Editing a nanobody against an Actinomycetes phosphopantetheine-binding protein

Target, a phosphopantetheine-binding protein from Actinomycetes (possibly a single domain): MCSGNSTPAAELRRSRRTLLKTERTVMISDSVRAIWCRELQRDDISIDEDFFALGGQSVIMVRIQGAFMEELGVEVPMDQLFLNPTVASISAYIESLGAVTQ

Starting nanobody, numbered sequentially along the chain: QVQLVESGGGPVEAGGSLRLSCAASGRTSDILATAWFRQAPGKEREFLSVLMRGREAYSIADSVKGRFTMSRDPAKITVYLQMNGLKPEDTAVYYCAALGLSDAFNFELPESYGDWGQGTQVTVSS

Co-folded model of the target and the binder:
């Protein structure tokens, strides 16, 4: 699914007592998938599909890098985007940095 | 810089086989992909195959699919092009090329590749 977050954030903000419960965070892979779908102009992308097999090229990869910085606040080096060419693998790289704890 | 040296070319009879090698030296850790191209007399360079770092699967041009395969040394410093069922129209100079971080990632275009070998001649007689 290439749509954004499905969690109704307004409901979660209304209950301070439930902030310690699960599901207050968006999965990194959901955000990565949404960015990939947008930049590759695809309706749906499996987390194991390869960027280059999906028609990815250097221009698209640069746009994805920029979107990771603007939307997720994560600097992802270009070589890491090349070496981790699936939603699953680049999401795992991003998680290994600990960047999402902010 | 990366230096690339092709070898394994030469004369071969139609229907025969050759294995080309591309040995890389220098800053080989900078190589993200290695490709094979060929250039027949009077023609432009033709993309044949590309193998990306970290992958076992390669991409190959439809014109040679089923006859040519690409592979890498387990140490990952040498790549090969195995050519089977050779035909006179395969006569060309064969080149390997390397793509690094600062290059464009349009793998079928020769212009994307920053480093090239000198080429090895393959001549297929009928």
């Amino acid at each position: 699914m290439c749509s954004g977050n499905s969690t109704p954030a307004a409901e979660l903000r209304r209950s301070r007592r439930t902030l310690l419960k699960t599901e207050r965070t968006v999965m990194i892979s959901d955000s990565v998938r949404a960015i990939w779908c947008r930049e590759l102009q695809r309706d749906d992308i499996s987390i194991d599909e390869d960027f280059f097999a999906l028609g990815g090229q250097s221009v698209i990869m640069v746009r994805i890098q920029g979107a990771f910085m603007e939307e997720l606040g994560v600097e992802v080096p270009m070589d890491q985007l090349f070496l981790n060419p699936t939603v699953a693998s680049i999401s795992a790289y991003i998680e290994s940095l600990g960047a999402v704890t902010q | 810089q990366v230096q690339l040296v092709e070898s394994g070319g030469g004369p071969v009879e139609a229907g025969g086989s050759l294995r080309l090698s591309c040995a890389a030296s220098g800053r080989t850790s900078d190589i993200l992909a290695t490709a094979w191209f060929r250039q027949a007399p009077g023609k432009e360079r033709e993309f044949l195959s590309v193998l990306m770092r970290g992958r076992e699967a390669y991409s190959i041009a439809d014109s040679v699919k089923g006859r040519f395969t690409m592979s890498r040394d387990p140490a990952k410093i040498t790549v090969y092009l195995q050519m089977n069922g050779l035909k006179p129209e395969d006569t060309a100079v064969y080149y390997c090329a390397a793509l690094g971080l600062s290059d464009a990632f349009n793998f079928e275009l020769p212009e994307s590749y920053g480093d090239w070998g000198q080429g090895t001649q393959v001549t297929v007689s009928s």

Nothing was measured in a lab: the structures and the effect of every edit were computed predictions.

1. F105K, in CDR3 of the nanobody, ranked worse than the starting design. It replaced an aromatic ring with a flexible, positively charged side chain. Neither version could be placed reliably on the target, so no contact explained the result.

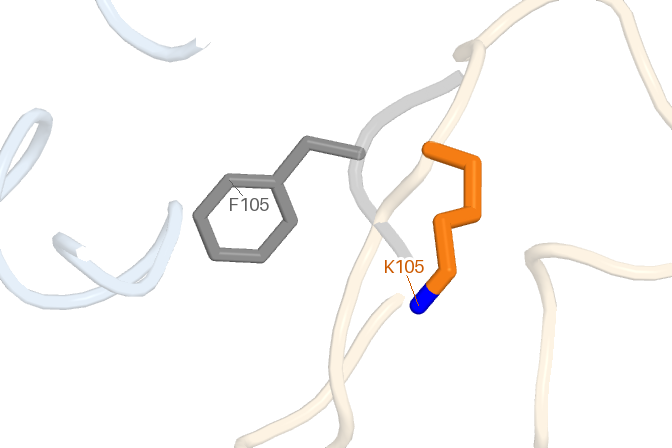
F105K with no target residue near enough to draw; close-ups show the old side chain in gray, the new one in orange and any target residues in blue. Throughout, dashed lines are the polar contacts of just the one model drawn; the description keeps to bonds found in a majority of the models.

2. F107N, also in CDR3, was predicted to be damaging. A large hydrophobic side chain became a small polar amide. Losing nonpolar surface may have mattered, but the nanobody's position was uncertain both before and after.

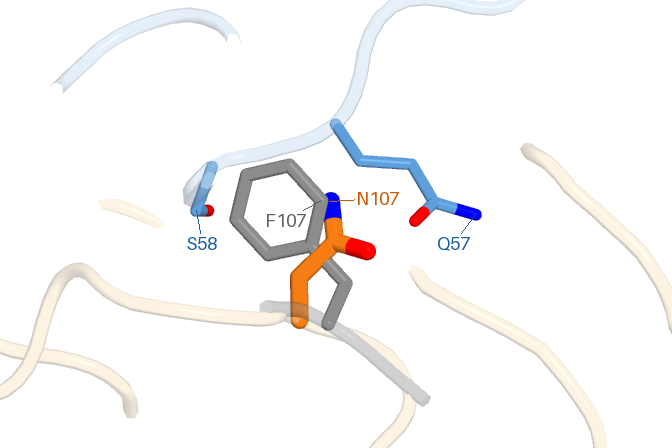
F107N near target Q57 and S58, with the old binder overlaid on the new pose.

3. L109G brought a predicted loss. Glycine removed this CDR3 side chain and would be expected to loosen the backbone, though there was no dependable complex in which to trace the effect.

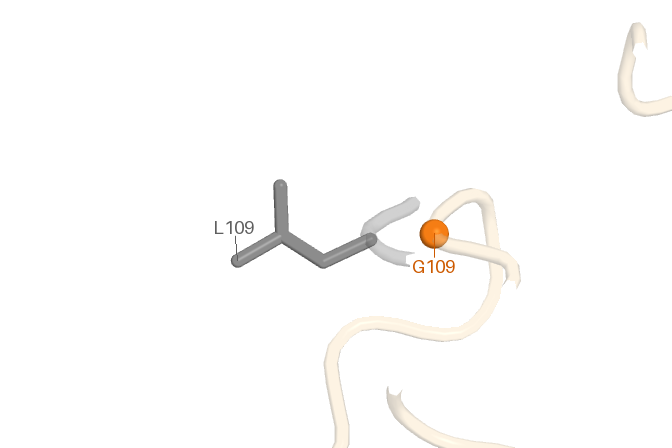
L109G, with no target residue close enough to show.

4. The candidate combining L32H in CDR1, M52F and R55K in CDR2, and N106T in CDR3 ranked worse. Its placement on the target remained unresolved, and the loss could not be assigned to any one of the four edits. None was kept.

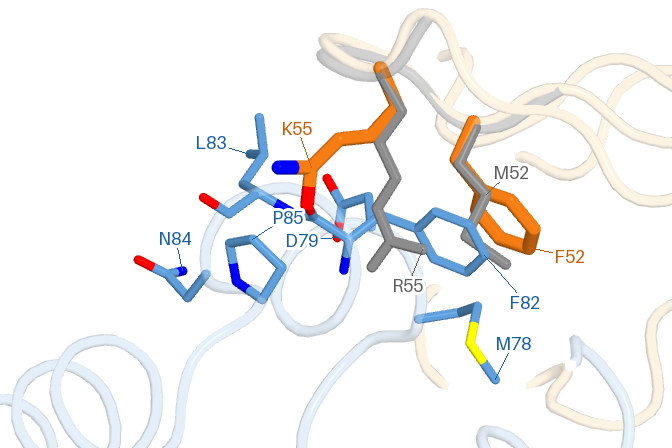
R55K and M52F near target M78, D79, F82 and L83, with the old binder overlaid on the new pose.

5. L101Y, in CDR3, was predicted to be damaging. It exchanged an aliphatic side chain for a larger ring bearing a hydroxyl. With the docking still uncertain, the cause was unclear.

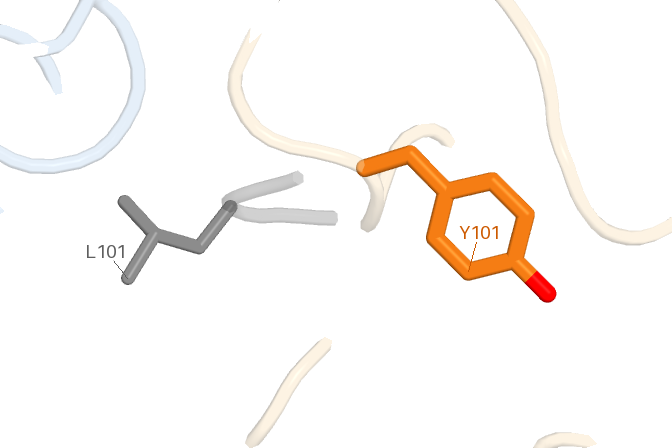
L101Y, with the old binder overlaid on the new pose and no target residue in range.

6. F107W ranked worse. Enlarging this CDR3 ring therefore failed to help, just as replacing it with asparagine had. There were again no trustworthy contacts to compare.

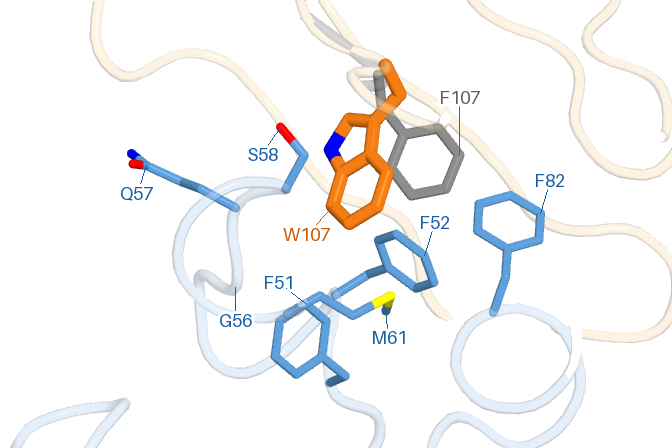
F107W near target F51, F52, Q57, S58, M61 and F82, with the old binder overlaid on the new pose.

7. A predicted loss followed L32F in CDR1. The side chain stayed hydrophobic but became larger and flatter, and the nanobody still had no well-defined seat on the target.

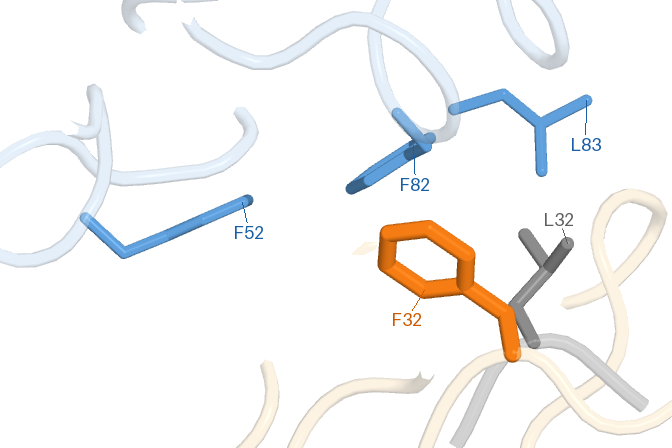
L32F beside target F52, F82 and L83.

8. L101H ranked worse. Like tyrosine, histidine put a ring with polar character in place of the CDR3 leucine, and the model was too uncertain to show why it fared poorly. The starting sequence remained the best design so far.

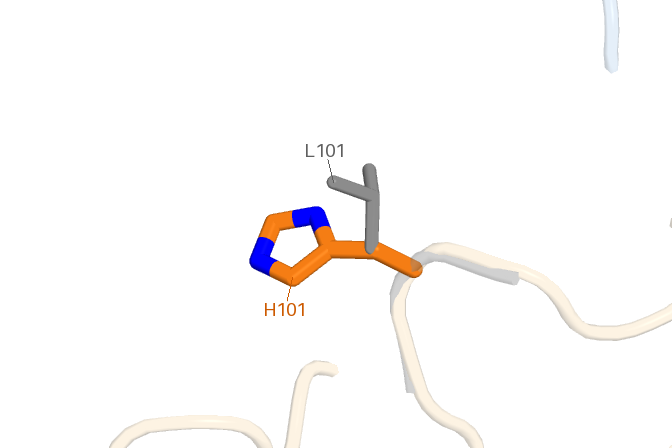
L101H, with the old binder overlaid on the new pose and no target residue nearby.

9. M52R, in CDR2, was predicted to be advantageous. With methionine there had been no reliable placement, but the nanobody now took up a defined position. Its R52 formed a salt bridge with target D50 and lay against target F52 and F82. Arginine plausibly suited this spot because its charged tip could pair with the acid while the rest of its long side chain covered the neighbouring rings. M52R was carried forward.

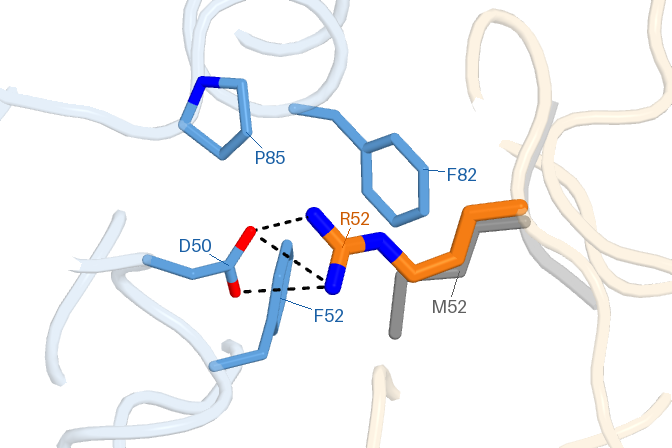
M52R among target D50, F52, F82 and P85.

10. L101I was predicted to be tolerated, ranking about level with the M52R design. Leucine and isoleucine both rested against target M78 and D79, which suggested that the exact branching mattered little for an aliphatic side chain of this size. Leucine was retained.

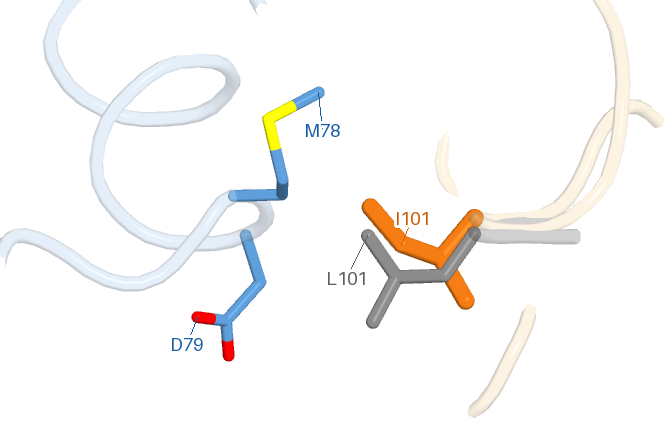
L101I beside target M78 and D79.

11. L101F caused a large predicted loss. Leucine had fitted against target M78 and D79, whereas the phenylalanine candidate could no longer be positioned with confidence. Together with the earlier tyrosine and histidine losses and the tolerance of isoleucine, this suggested that the site accommodated a branched aliphatic group better than a rigid ring.

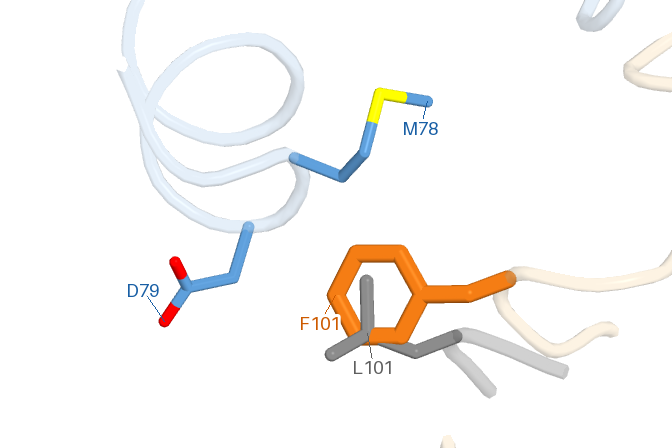
L101F with target M78 and D79.

12. F107Y ranked far worse. The nanobody's F107 had nestled against target F52 and F82, and adding just a hydroxyl left the whole placement uncertain. That group may have been crowded, or buried without a hydrogen-bond partner. The losses with asparagine and tryptophan also fitted a preference for phenylalanine, although they predated a defined complex.

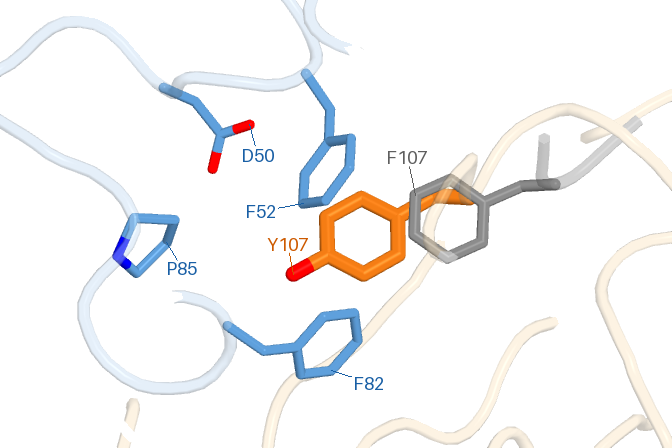
F107Y among target D50, F52, F82 and P85.

13. With R52Y, the modelled interface deteriorated sharply. Arginine had paired with target D50 and touched target F52 and F82, while tyrosine gave no reliable arrangement. Tyrosine, like the original methionine, offered packing surface without a positive charge, so the salt bridge was probably central to arginine's advantage. R52 stayed.

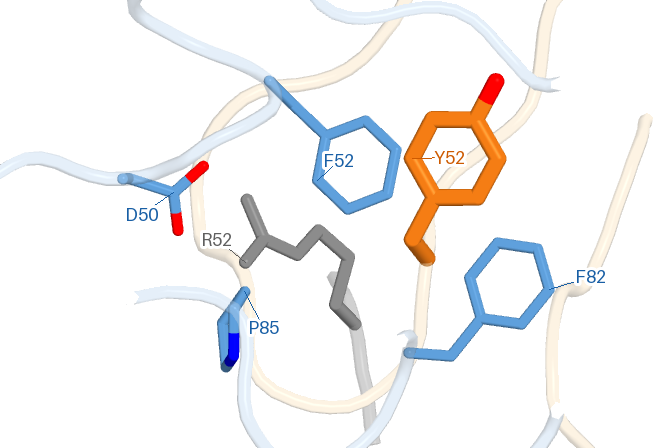
R52Y with target D50, F52, F82 and P85.

14. F105W produced a predicted gain. Phenylalanine had sat against target F52, S58, M61 and F82, and tryptophan kept those neighbours while also reaching target M78. Its broader ring system probably filled this aromatic, methionine-rich patch more completely. Such a surface would also be a poor match for the lysine tried earlier. F105W joined M52R in the best design so far.

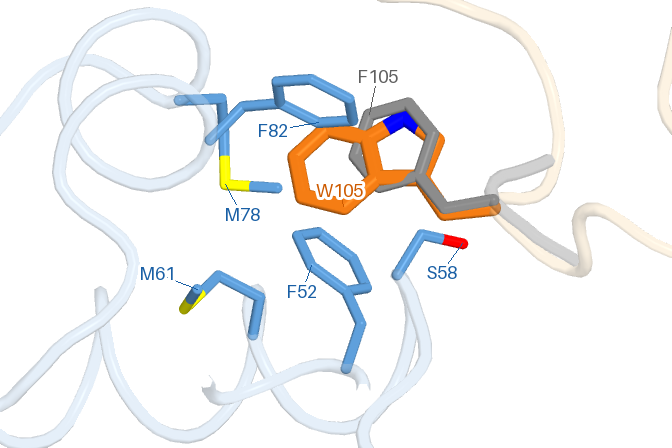
F105W among target F52, S58, M61, M78 and F82.

15. The modelled interface improved with N106Q in CDR3. Asparagine had made no consistent contact with the target, but glutamine leaned against target Q57. Both side chains end in an amide, so the benefit likely came from the reach of the extra methylene group. The edit was kept.

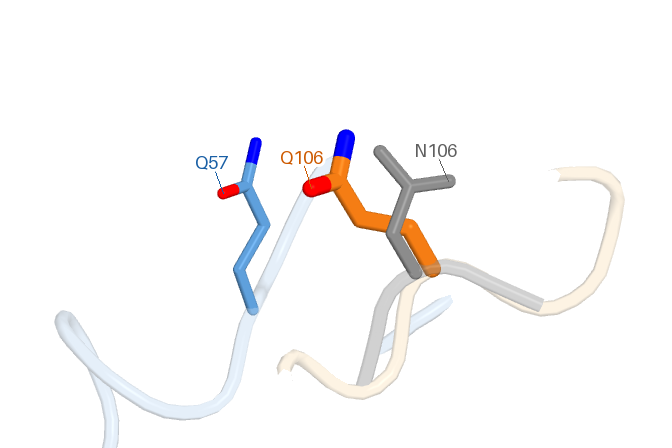
N106Q beside target Q57.

16. A104P, in CDR3, ranked worse. The alanine's backbone had been hydrogen-bonded to target S58, including a link between the two main chains. Proline only grazed that serine, although the backbone of the nanobody's W105 picked up a hydrogen bond to it. Proline restricts backbone geometry and lacks an amide hydrogen, so it may have shifted the loop unfavourably in this candidate, which was set aside.

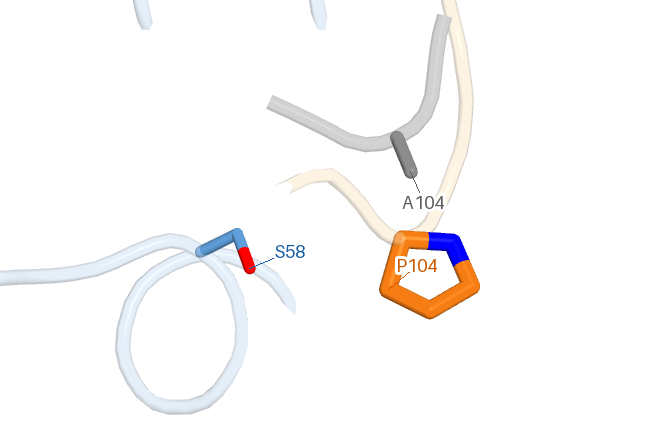
A104P beside target S58, with the old binder overlaid on the new pose.

17. D30S and L32Y in CDR1, R53K in CDR2 and A104P in CDR3 were together predicted to be advantageous. The nanobody's L32 had touched target F82, while Y32 spread across target D79, F82 and L83. Lysine at position 53 lay against target L83 as arginine had, and position 30 had no lasting contact in either form. This time P104 preserved the backbone hydrogen bonding to target S58, so proline did not inherently prevent it. Elsewhere, the nanobody's L101 gained contact with target F82, and its W105 with target F51. Tyrosine's wider coverage was a plausible contributor, but no single edit could be credited, and the earlier losses with A104P and the similar aromatic edit L32F suggested that context mattered. All four edits were carried forward.

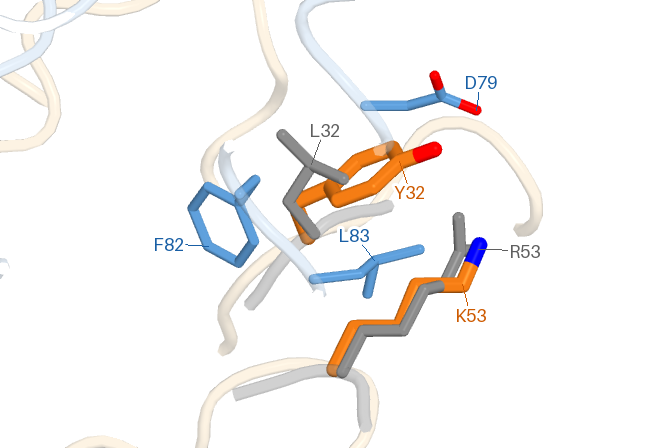
L32Y and R53K beside target D79, F82 and L83.

18. T34M, in CDR1, left the ranking essentially unchanged. Neither threonine nor the longer, less polar methionine engaged the target consistently, which probably explained the indifference. Threonine was retained.

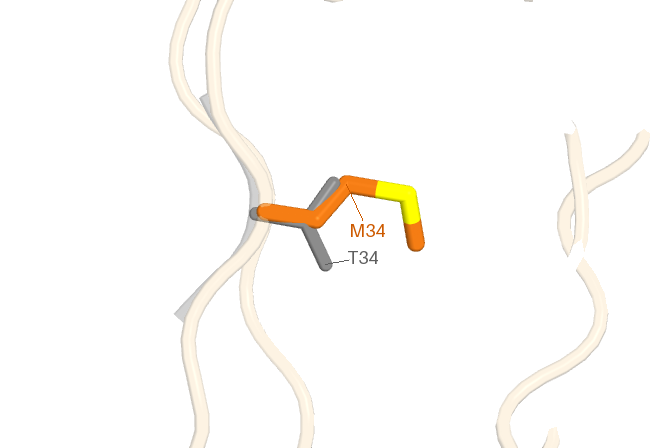
T34M, with no target residue near enough to draw.

19. E111G, in CDR3, was predicted to be tolerated. The glutamate had no persistent partner on the target, and neither did glycine, so removing the charge apparently cost the interface nothing. With no clear gain, the edit was not adopted.

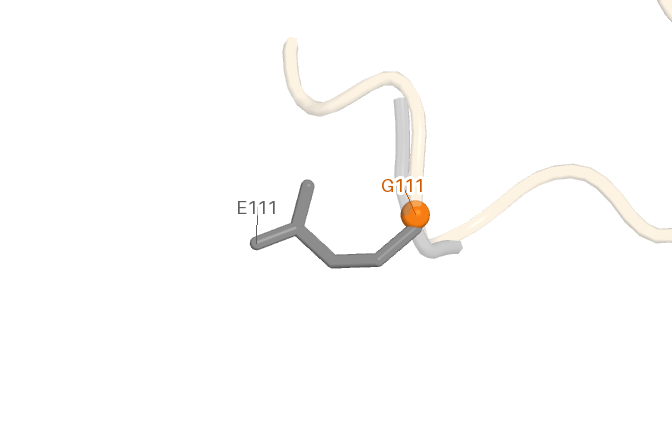
E111G, with no target residue within drawing range.

The best design overall was candidate 17, carrying D30S, L32Y, M52R, R53K, A104P, F105W and N106Q. It ranked far better than the start, and its interface was predicted with confidence.

Final nanobody: QVQLVESGGGPVEAGGSLRLSCAASGRTSSIYATAWFRQAPGKEREFLSVLRKGREAYSIADSVKGRFTMSRDPAKITVYLQMNGLKPEDTAVYYCAALGLSDPWQFELPESYGDWGQGTQVTVSS

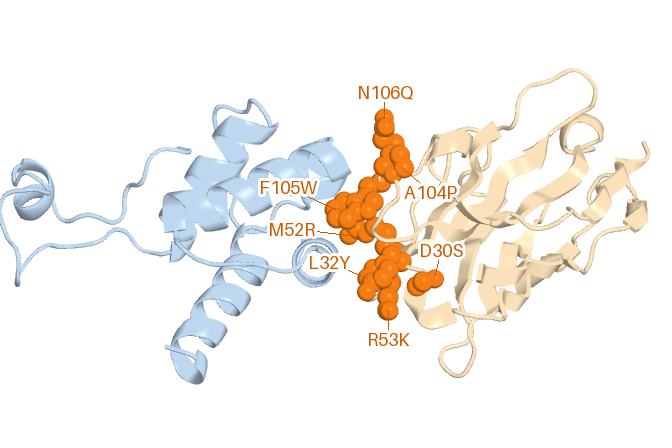
The whole final complex, with the target in pale blue, the nanobody in pale orange and the side chains that differ from the start as orange spheres.

Against this target, the predictions favoured covering the hydrophobic patch formed by its F51, F52, M61, M78, F82 and L83 while offering a positive charge to its D50. Arginine at nanobody position 52 combined both roles and was the change that first gave a defined complex. The nanobody's R55 also formed a salt bridge with target D50 in the final model.

In CDR3, the predictions favoured a broad tryptophan at 105 across the patch, a plain phenylalanine at 107 against target F52 and F82, and leucine or isoleucine at 101 beside target M78 and D79. At the polar edge, they favoured glutamine at 106 reaching target Q57, with the backbone at 103 and 104 hydrogen-bonded to target S58. The nanobody's Y32 and K53 covered target L83, although these residues and P104 were supported only as part of a combined change.

The predictions argued against rings at nanobody position 101, losing the charge at 52, lysine at 105, and more polar or bulkier replacements at 107. They also disfavoured proline at 104 without its companion edits, and offered no reward for the edits at 34 and 111, which lay outside the modelled contacts.